# Side-chain changes in a minibinder against a Penicillium CENP-V/GFA domain-containing protein

A proline in a surface loop was the landmark of this site on the target, a CENP-V/GFA domain-containing protein from Penicillium. Two helices of a 65-residue minibinder met at its ring.

Target sequence: MSSKVIRGSCVCEKIHYELTGPPITNIICHCDNCRKVTGSVFMANSMYTKENFKITTGEDILKTYDDKPPGSNNTVHRHFCSNCSSPVYTTSSGTPGSENMLTVTAGTMDLGNEAWKPSVEVFCIRRRAFLHPFDGTDKHEQMPQGLVSD

Starting binder sequence: NKFEEKLLRIFQEIAKQFLAEKEKNGGKANEEDFSMVMFYFDVFMKQLKDSSLYSQAEELKKAVQ

The predicted pose of the binder on its target:
């Protein structure tokens, strides 16, 4: 009896989802594609297993962009609201373990301002120079080669 | 605890899938797959850091290397 439900939604509120339990980890990714997807200087995500995530409203207006770098076995599936463009969650396929996991865009989660903290930074070689590394994160210069190939 | 046990089960499945694919390829691992698997393992092992299950996770990580 300890499963907590975290809710989230897109900007227009047409898509709602639920997350069960705590995230496996919280990730900041500095790579080029994450910066482009968000229109920002990094993307913040919470990692969950697929069984702990469900769309409760608006599944019919979710759209997917398949982001496959040339020469990679891995395809990143970016799920977003087709009405308001909010990036909601991301899955991937083609590598071991990918079918069990997803990440949720942290900005769409209904959390108090102090509830979210990063645990991991990836593609730190791409961090914008004005940013300092976040305190307390495990830092990786790159991610698996498929994510590095841009 | 149940969260930690779930993480270990996912850890085992990832290792099983990776090793099976490696065996199909004559013992040669795809480098992108290996990098992703190691990232997942590092993330999961941080969650298991104080768990009695940590040593099992360590053995699985070692087995894929």
């Amino acid at each position: 009896m300890s499963s907590k439900v975290i809710r989230g939604s897109c900007v227009c509120e047409k898509i709602h989802y639920e997350l069960t339990g705590p995230p496996i980890t919280n990730i900041i990714c500095h790579c080029d594609n994450c910066r482009k997807v968000t229109g920002s200087v990094f993307m913040a995500n919470s990692m969950y297993t697929k069984e702990n995530f469900k769309i409760t409203t608006g599944e019919d207006i979710l759209k997917t962009y398949d982001d496959k770098p040339p020469g990679s076995n891995n395809t990143v599936h970016r799920h977003f609201c087709s009405n308001c463009s909010s990036p909601v969650y991301t899955t991937s396929s083609g590598t071991p373990g990918s079918e069990n996991m997803l990440t949720v865009t942290a900005g769409t989660m209904d959390l108090g301002n102090e509830a979210w903290k990063p645990s991991v930074e990836v593609f730190c070689i791409r961090r914008r120079a004005f940013l300092h590394p976040f305190d307390g994160t495990d830092k990786h210069e790159q991610m698996p080669q498929g994510l590095v190939s841009d | 605890n149940k969260f930690e046990e779930k993480l270990l089960r996912i850890f085992q499945e990832i290792a099983k899938q990776f090793l099976a694919e490696k065996e199909k390829n004559g013992g040669k691992a795809n480098e992108e797959d290996f990098s992703m698997v190691m990232f997942y393992f590092d993330v999961f092992m941080k969650q298991l850091k104080d768990s009695s299950l940590y040593s099992q996770a360590e053995e699985l990580k070692k087995a894929v290397q």

That proline was target Pro96. The binder's first helix ran from target Pro22 past Glu51 to the proline's loop, while its second lay across strands bearing target Ile24, Ile27 and Val120. All structures and effects described here came from computation, not from experiment. Each candidate was made from, and compared with, the working design, meaning the best sequence up to that point.

## Lysine in place of Phe18, isoleucine in place of Phe39

Lysine in place of Phe18, together with isoleucine in place of Phe39, appeared highly detrimental to predicted binding. Binder Phe18 had rested on target Pro96, and Phe39 on target Ile27, Val120, Val122 and Met143. The candidate could not be placed reliably. Loss of nonpolar packing was a plausible cause, but neither mutation could be blamed alone.

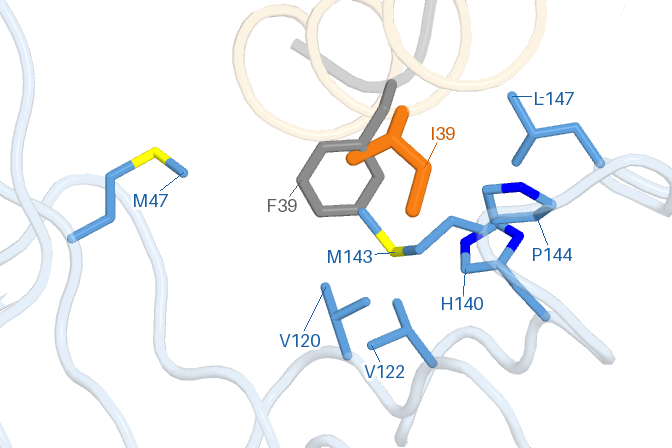
Isoleucine (orange) in place of Phe39 (gray), with target residues including Val120, Val122 and Met143 (blue). Dashes in these pictures mark polar contacts in a single prediction; the text follows the consensus of the predictions, so the two can differ.

## Tyrosine in place of Lys46

Much weaker binding was computed for tyrosine in place of Lys46. This second-helix lysine had formed a salt bridge with target Asp138. No dependable structure emerged, but a neutral ring cannot supply that charge pairing, which may explain the loss.

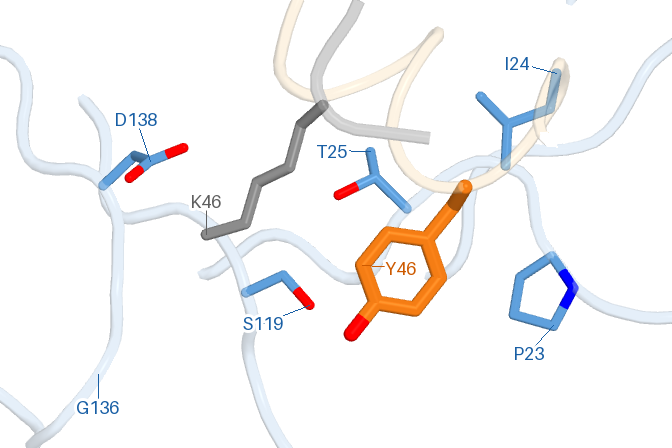
Tyrosine in place of Lys46, laid onto the earlier design's pose, near target Thr25 and Asp138.

## Histidine in place of Asp33

The model indicated improved binding for histidine in place of Asp33. On the second helix, aspartate had touched only target Pro96. Histidine lay against target Asn73, Gly94, Thr95 and Pro96 and hydrogen-bonded to Asn74 and the Gly94 backbone. Binder Gln17 and Glu21 also settled against the proline, while Val37 left it. A ring probably suited this spot because it could span both target loops. The mutation entered the working design.

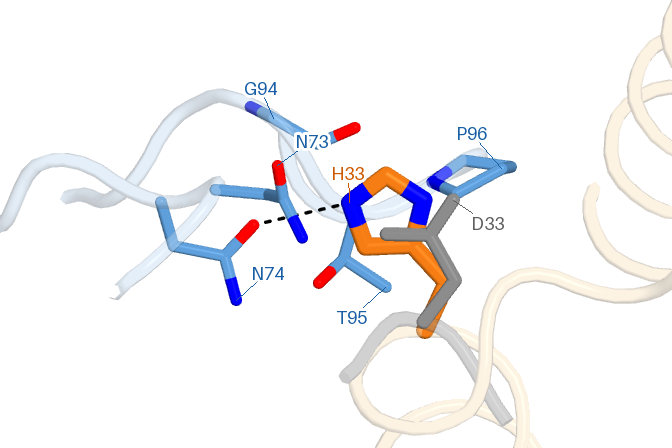
Histidine in place of Asp33, with target Asn73, Asn74, Gly94 and Pro96.

## Histidine in place of Asn30, alanine in place of Asp42

The variant with histidine in place of Asn30 and alanine in place of Asp42 showed greatly reduced predicted binding. Asn30, in a binder loop, had only grazed target Asn73. Asp42, on the second helix, had contacted target Gly146 and Leu147 and hydrogen-bonded to the latter's backbone. Alanine's side chain cannot make that bond, though with paired mutations and no trustworthy structure the cause stayed uncertain.

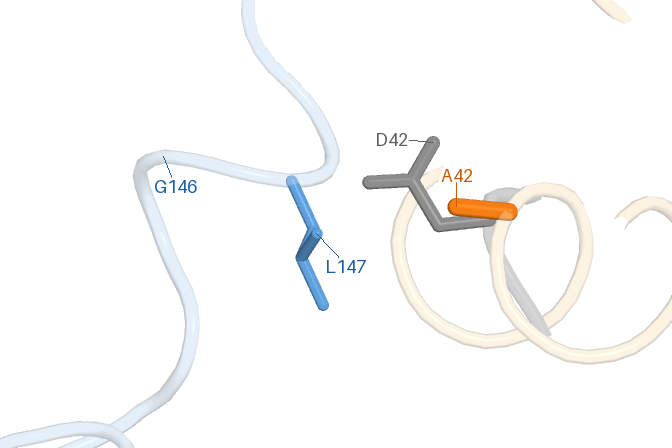
Alanine in place of Asp42, beside target Gly146 and Leu147.

## Serine in place of Glu21

Serine in place of Glu21 appeared detrimental to modelled binding. The glutamate had reached from the first helix to target Pro96, which serine scarcely met. Even a charged side chain can pack through its methylene groups, and shortening this one may have uncovered part of the proline.

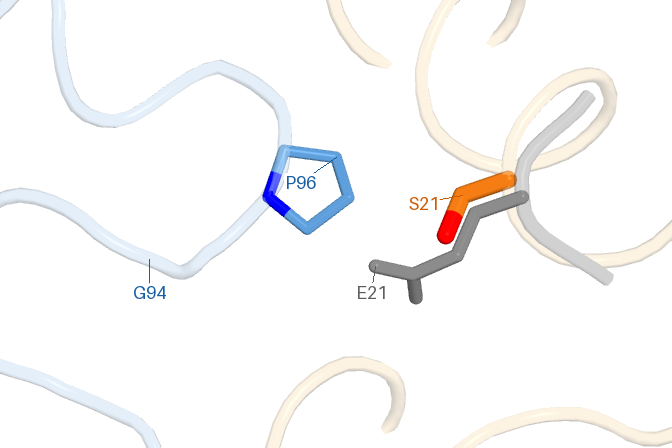
Serine in place of Glu21, near target Gly94 and Pro96.

## Tyrosine in place of Asp42

Computed binding was far weaker with tyrosine in place of Asp42. Aspartate had fitted against target Gly146 and Leu147, bonding to the backbone there, whereas the candidate found no reliable placement. A bulky ring was probably hard to accommodate so close to the target's main chain.

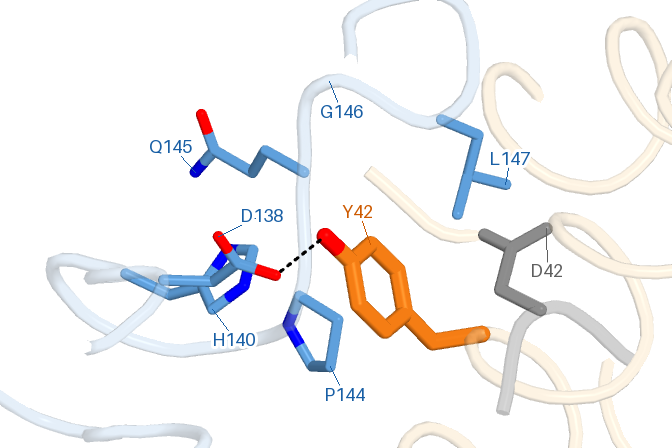
Tyrosine in place of Asp42, with target His140, Gly146 and Leu147.

## Arginine in place of Lys61

For arginine in place of Lys61, the model gave essentially unaltered binding. The third-helix lysine had brushed target Leu147, and arginine made no lasting contact. Exchanging positive residues at the rim seemed to matter little, and lysine stayed.

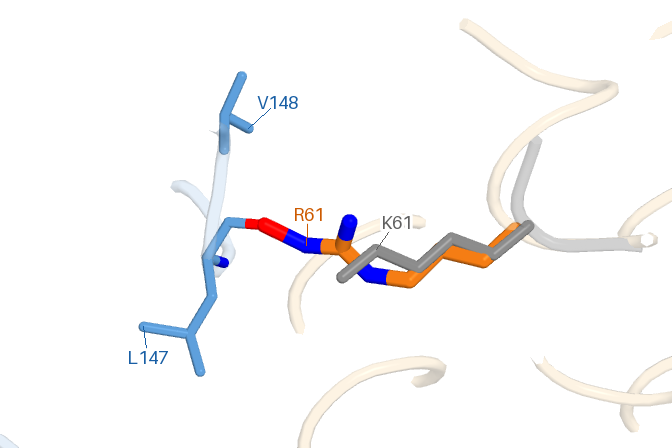
Arginine in place of Lys61, near target Leu147 and Val148.

## Histidine in place of Glu21

The candidate with histidine in place of Glu21 showed reduced predicted binding. Histidine still lay on target Pro96, so touching the proline was evidently not enough. Despite some gains elsewhere, binder Ile10 lost its contact with target Asn100, binder Glu32 its bond to target Asn74, and binder His33 its packing against target Asn73. Glutamate may have covered the proline with less disturbance to the surrounding interface.

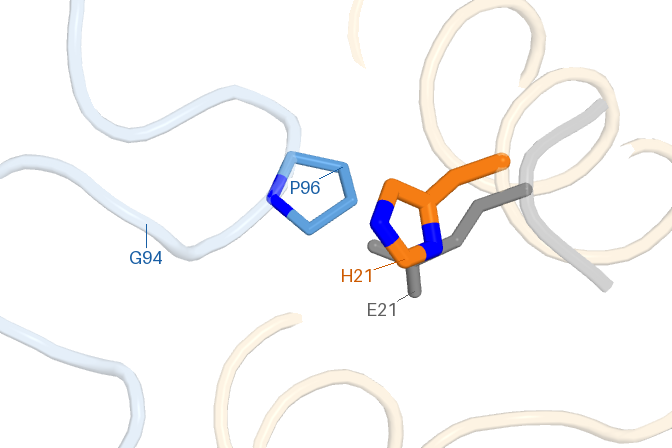
Histidine in place of Glu21, beside target Gly94 and Pro96.

## Lysine in place of Ile14

Lysine in place of Ile14 appeared strongly detrimental to computed binding. The first-helix isoleucine had sat against target Gly97. Lysine hydrogen-bonded to that glycine's backbone, but the binder shifted: its Phe18 and Glu21 left target Pro96, and its Ile10 left target Asn100. The long, charged side chain probably fitted poorly, and a further bond from binder Tyr40 to target Ser98 did not compensate.

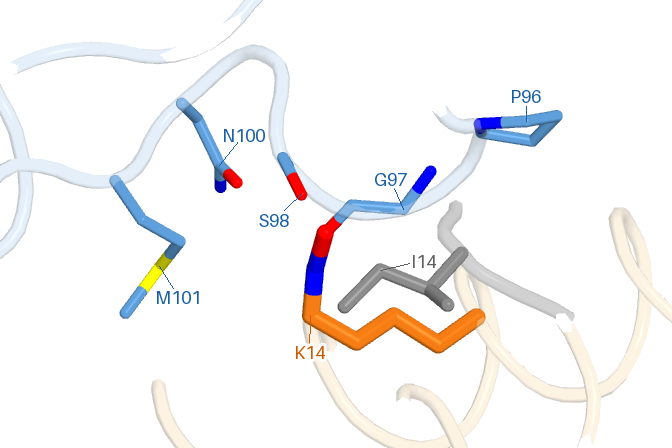
Lysine in place of Ile14, with target Pro96, Gly97 and Asn100.

## Threonine in place of Ile14, methionine in place of Phe44

Tighter binding was computed for threonine in place of Ile14 combined with methionine in place of Phe44. Threonine, branched like isoleucine but smaller, kept the contact with target Gly97. On the second helix, Phe44 had leaned on target Ile24 and Met101, whereas methionine only skimmed Ile24. Binder Val37 regained target Pro96, and binder Met36 lost target Thr95. These contacts did not readily explain the gain, and neither mutation could be credited separately. Both joined the working design.

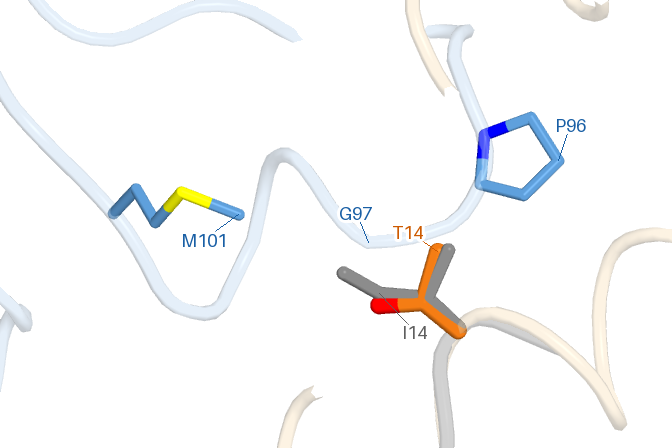
Threonine in place of Ile14, with target Pro96, Gly97 and Met101.

## Lysine in place of Glu13, isoleucine in place of Val43

The model returned about the same binding for lysine in place of Glu13 with isoleucine in place of Val43. Lysine removed a like-charge pairing with target Glu99 and hydrogen-bonded to target Asn100. Isoleucine kept valine's contacts with target Ile24 and Thr25 and added Met47. However, binder Tyr40 lost that methionine and binder Phe39 lost target Ile27, so gains and losses may have cancelled. Neither mutation was kept.

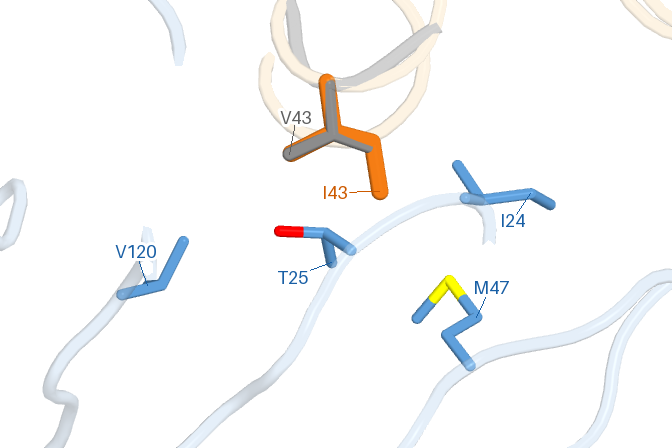
Isoleucine in place of Val43, with target Ile24, Thr25 and Met47.

## Glutamine in place of Lys6

The variant with glutamine in place of Lys6 showed improved predicted binding. On the first helix, glutamine preserved the packing against target Glu51 and the hydrogen bond to Asn52, but gave up the Glu51 salt bridge and the Thr49 contact. Meanwhile, binder Glu13 bonded to target Asn100, and binder Tyr40 reached target Thr95. The benefit may therefore have been indirect, through better seating of the helices. Glutamine was carried forward.

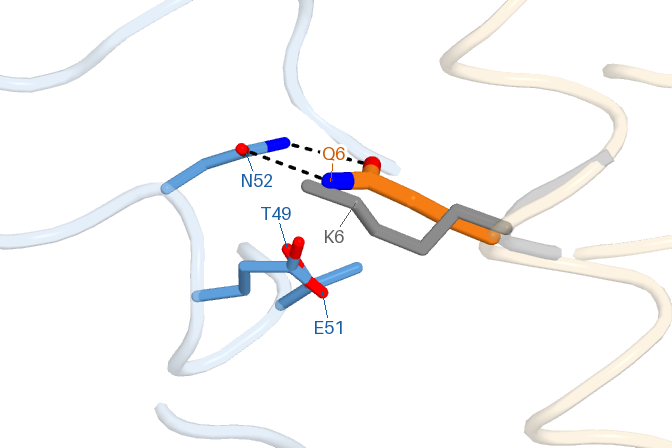
Glutamine in place of Lys6, with target Thr49, Glu51 and Asn52.

## Lysine in place of Arg9

Lysine in place of Arg9 appeared inconsequential for predicted binding. The first-helix arginine had formed a salt bridge with target Glu51, while lysine found no stable partner. That bridge seemed to contribute little, as is common where water competes for the charges. Arginine remained.

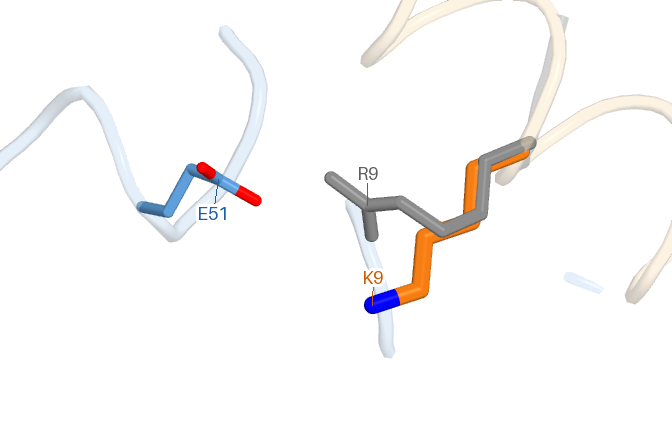
Lysine in place of Arg9, near target Glu51.

## Tyrosine in place of Met38, phenylalanine in place of Gln47

Far weaker binding was computed for tyrosine in place of Met38 with phenylalanine in place of Gln47, both on the second helix. Tyrosine kept methionine's contact with target Gly146 but lost Val148. Phenylalanine lay against target Pro22 and Ile24 but lacked glutamine's hydrogen bond to the Ile24 backbone. Binder Phe3 gained contacts, while binder Glu13, Gln17 and Phe34 lost some. The missing backbone bond, the looser hold on target Val148, or both could have been responsible.

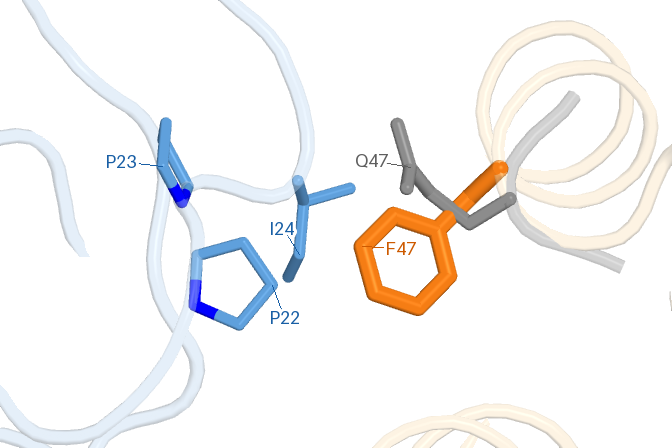
Phenylalanine in place of Gln47, with target Pro22, Pro23 and Ile24.

## Tyrosine in place of His33

Modelling gave nearly unaltered binding for tyrosine in place of His33. Tyrosine covered the same target residues, Asn73 and Gly94 through Pro96, without histidine's hydrogen bonds. This suggested that ring packing mattered more here than those bonds did. The working design kept histidine.

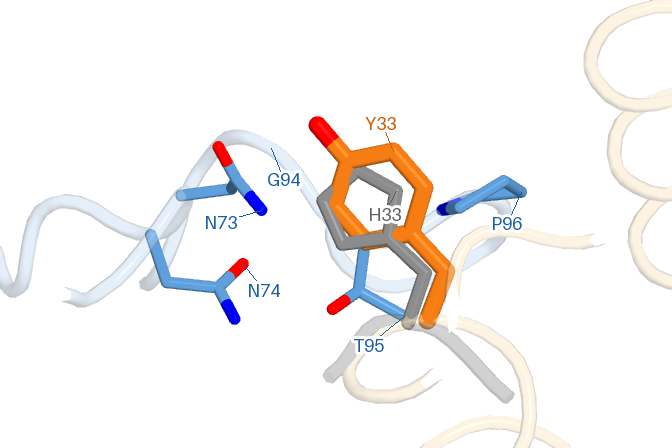
Tyrosine in place of His33, with target Asn73, Gly94, Thr95 and Pro96.

## Lysine in place of Ile10, tyrosine in place of Asn30

The candidate with lysine in place of Ile10 and tyrosine in place of Asn30 showed reduced computed binding. Lysine retained isoleucine's contacts with target Thr49 and Asn100 and added a salt bridge to Glu51. Tyrosine lost asparagine's faint touch on target Asn73. Although other contacts formed, binder Glu32 lost its hydrogen bonds to target Ser72, Asn73 and Asn74, a likely cost that could not be assigned to either mutation.

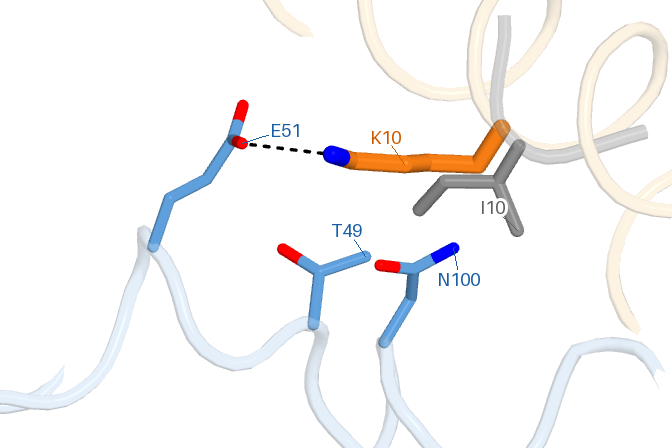
Lysine in place of Ile10, with target Thr49, Glu51 and Asn100.

## Threonine in place of Asp42

Threonine in place of Asp42 appeared to make little difference to modelled binding. It preserved the hydrogen bond to the target's Leu147 backbone, although packing along the surrounding loop thinned. Read alongside the alanine and tyrosine candidates, this implied that a small hydrogen-bonding side chain was sufficient, with or without a charge. Aspartate was retained.

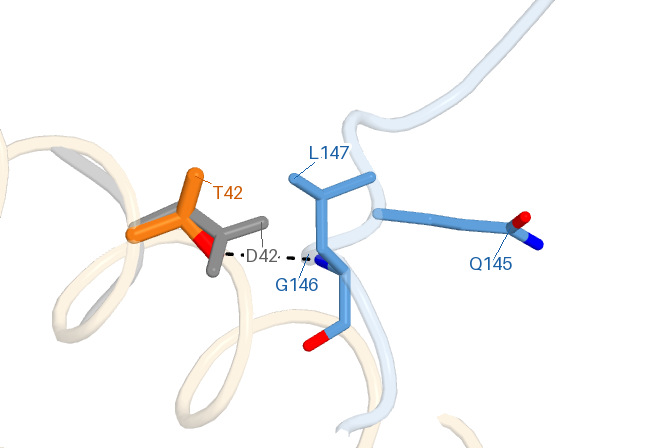
Threonine in place of Asp42, with target Gln145, Gly146 and Leu147.

## Leucine in place of Met36

Computed binding was largely unaltered by leucine in place of Met36. From the second helix, both residues contacted target Met143 and Pro144, and leucine also reached Thr95. Either nonpolar side chain seemed adequate for this patch, and methionine stayed.

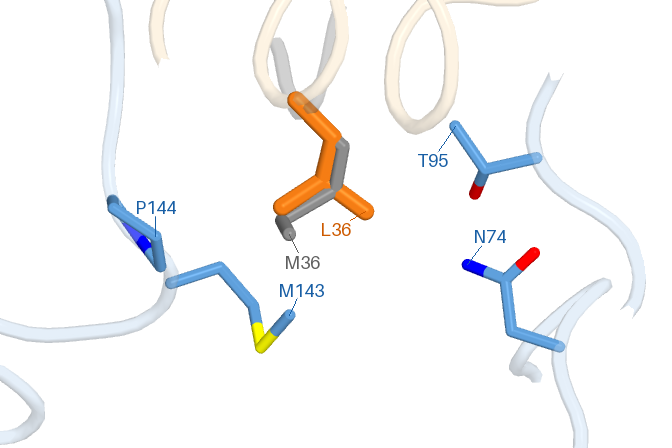
Leucine in place of Met36, with target Thr95, Met143 and Pro144.

## Methionine in place of Phe18

The model reported similar binding for methionine in place of Phe18. Methionine rested on target Pro96 as the ring had, suggesting that this first-helix position could supply its nonpolar contact without being aromatic. The mutation was not adopted.

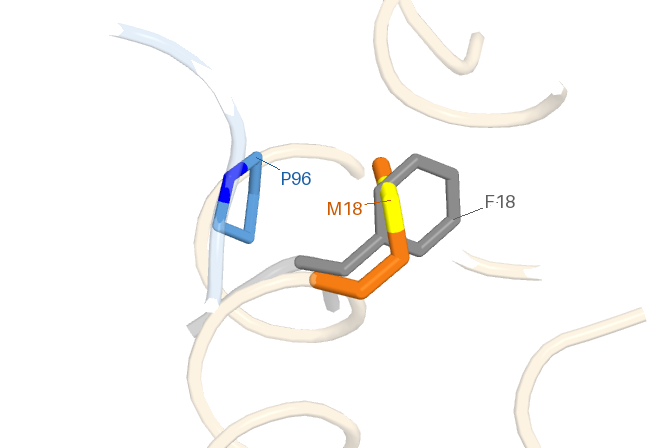
Methionine in place of Phe18, beside target Pro96.

## The resulting design and what the predictions favored

The best design overall carried glutamine in place of Lys6, threonine in place of Ile14, histidine in place of Asp33 and methionine in place of Phe44. Its predicted binding was far better than that of the starting design, and its interface was modelled with confidence.

Final binder sequence: NKFEEQLLRIFQETAKQFLAEKEKNGGKANEEHFSMVMFYFDVMMKQLKDSSLYSQAEELKKAVQ

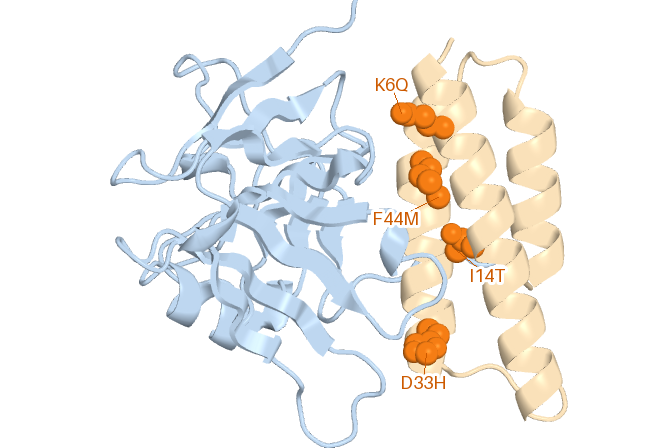
The whole final complex, with the target in pale blue, the binder in pale orange and side chains that differ from the start as orange spheres.

The predictions favored a binder that enclosed the target's Pro96 loop. This meant a ring at binder position 33, either histidine or tyrosine, nonpolar phenylalanine or methionine at 18, and glutamate rather than serine or histidine at 21. A compact, branched residue suited position 14, although threonine was assessed only together with methionine at 44. Near target Glu51, neutral glutamine was preferred at binder position 6, and salt bridges seemed dispensable.

Along the binder's second helix, the favored designs kept a positive Lys46 opposite target Asp138, a small hydrogen-bonding residue at 42, and methionine or leucine at 36. They also kept the hydrogen bonds of binder Glu32 and Gln47 and the packing of Phe39, though the evidence for these came mainly from paired mutations. The changes that the predictions most clearly disfavored were lysine at binder position 14 and tyrosine at 42 or 46.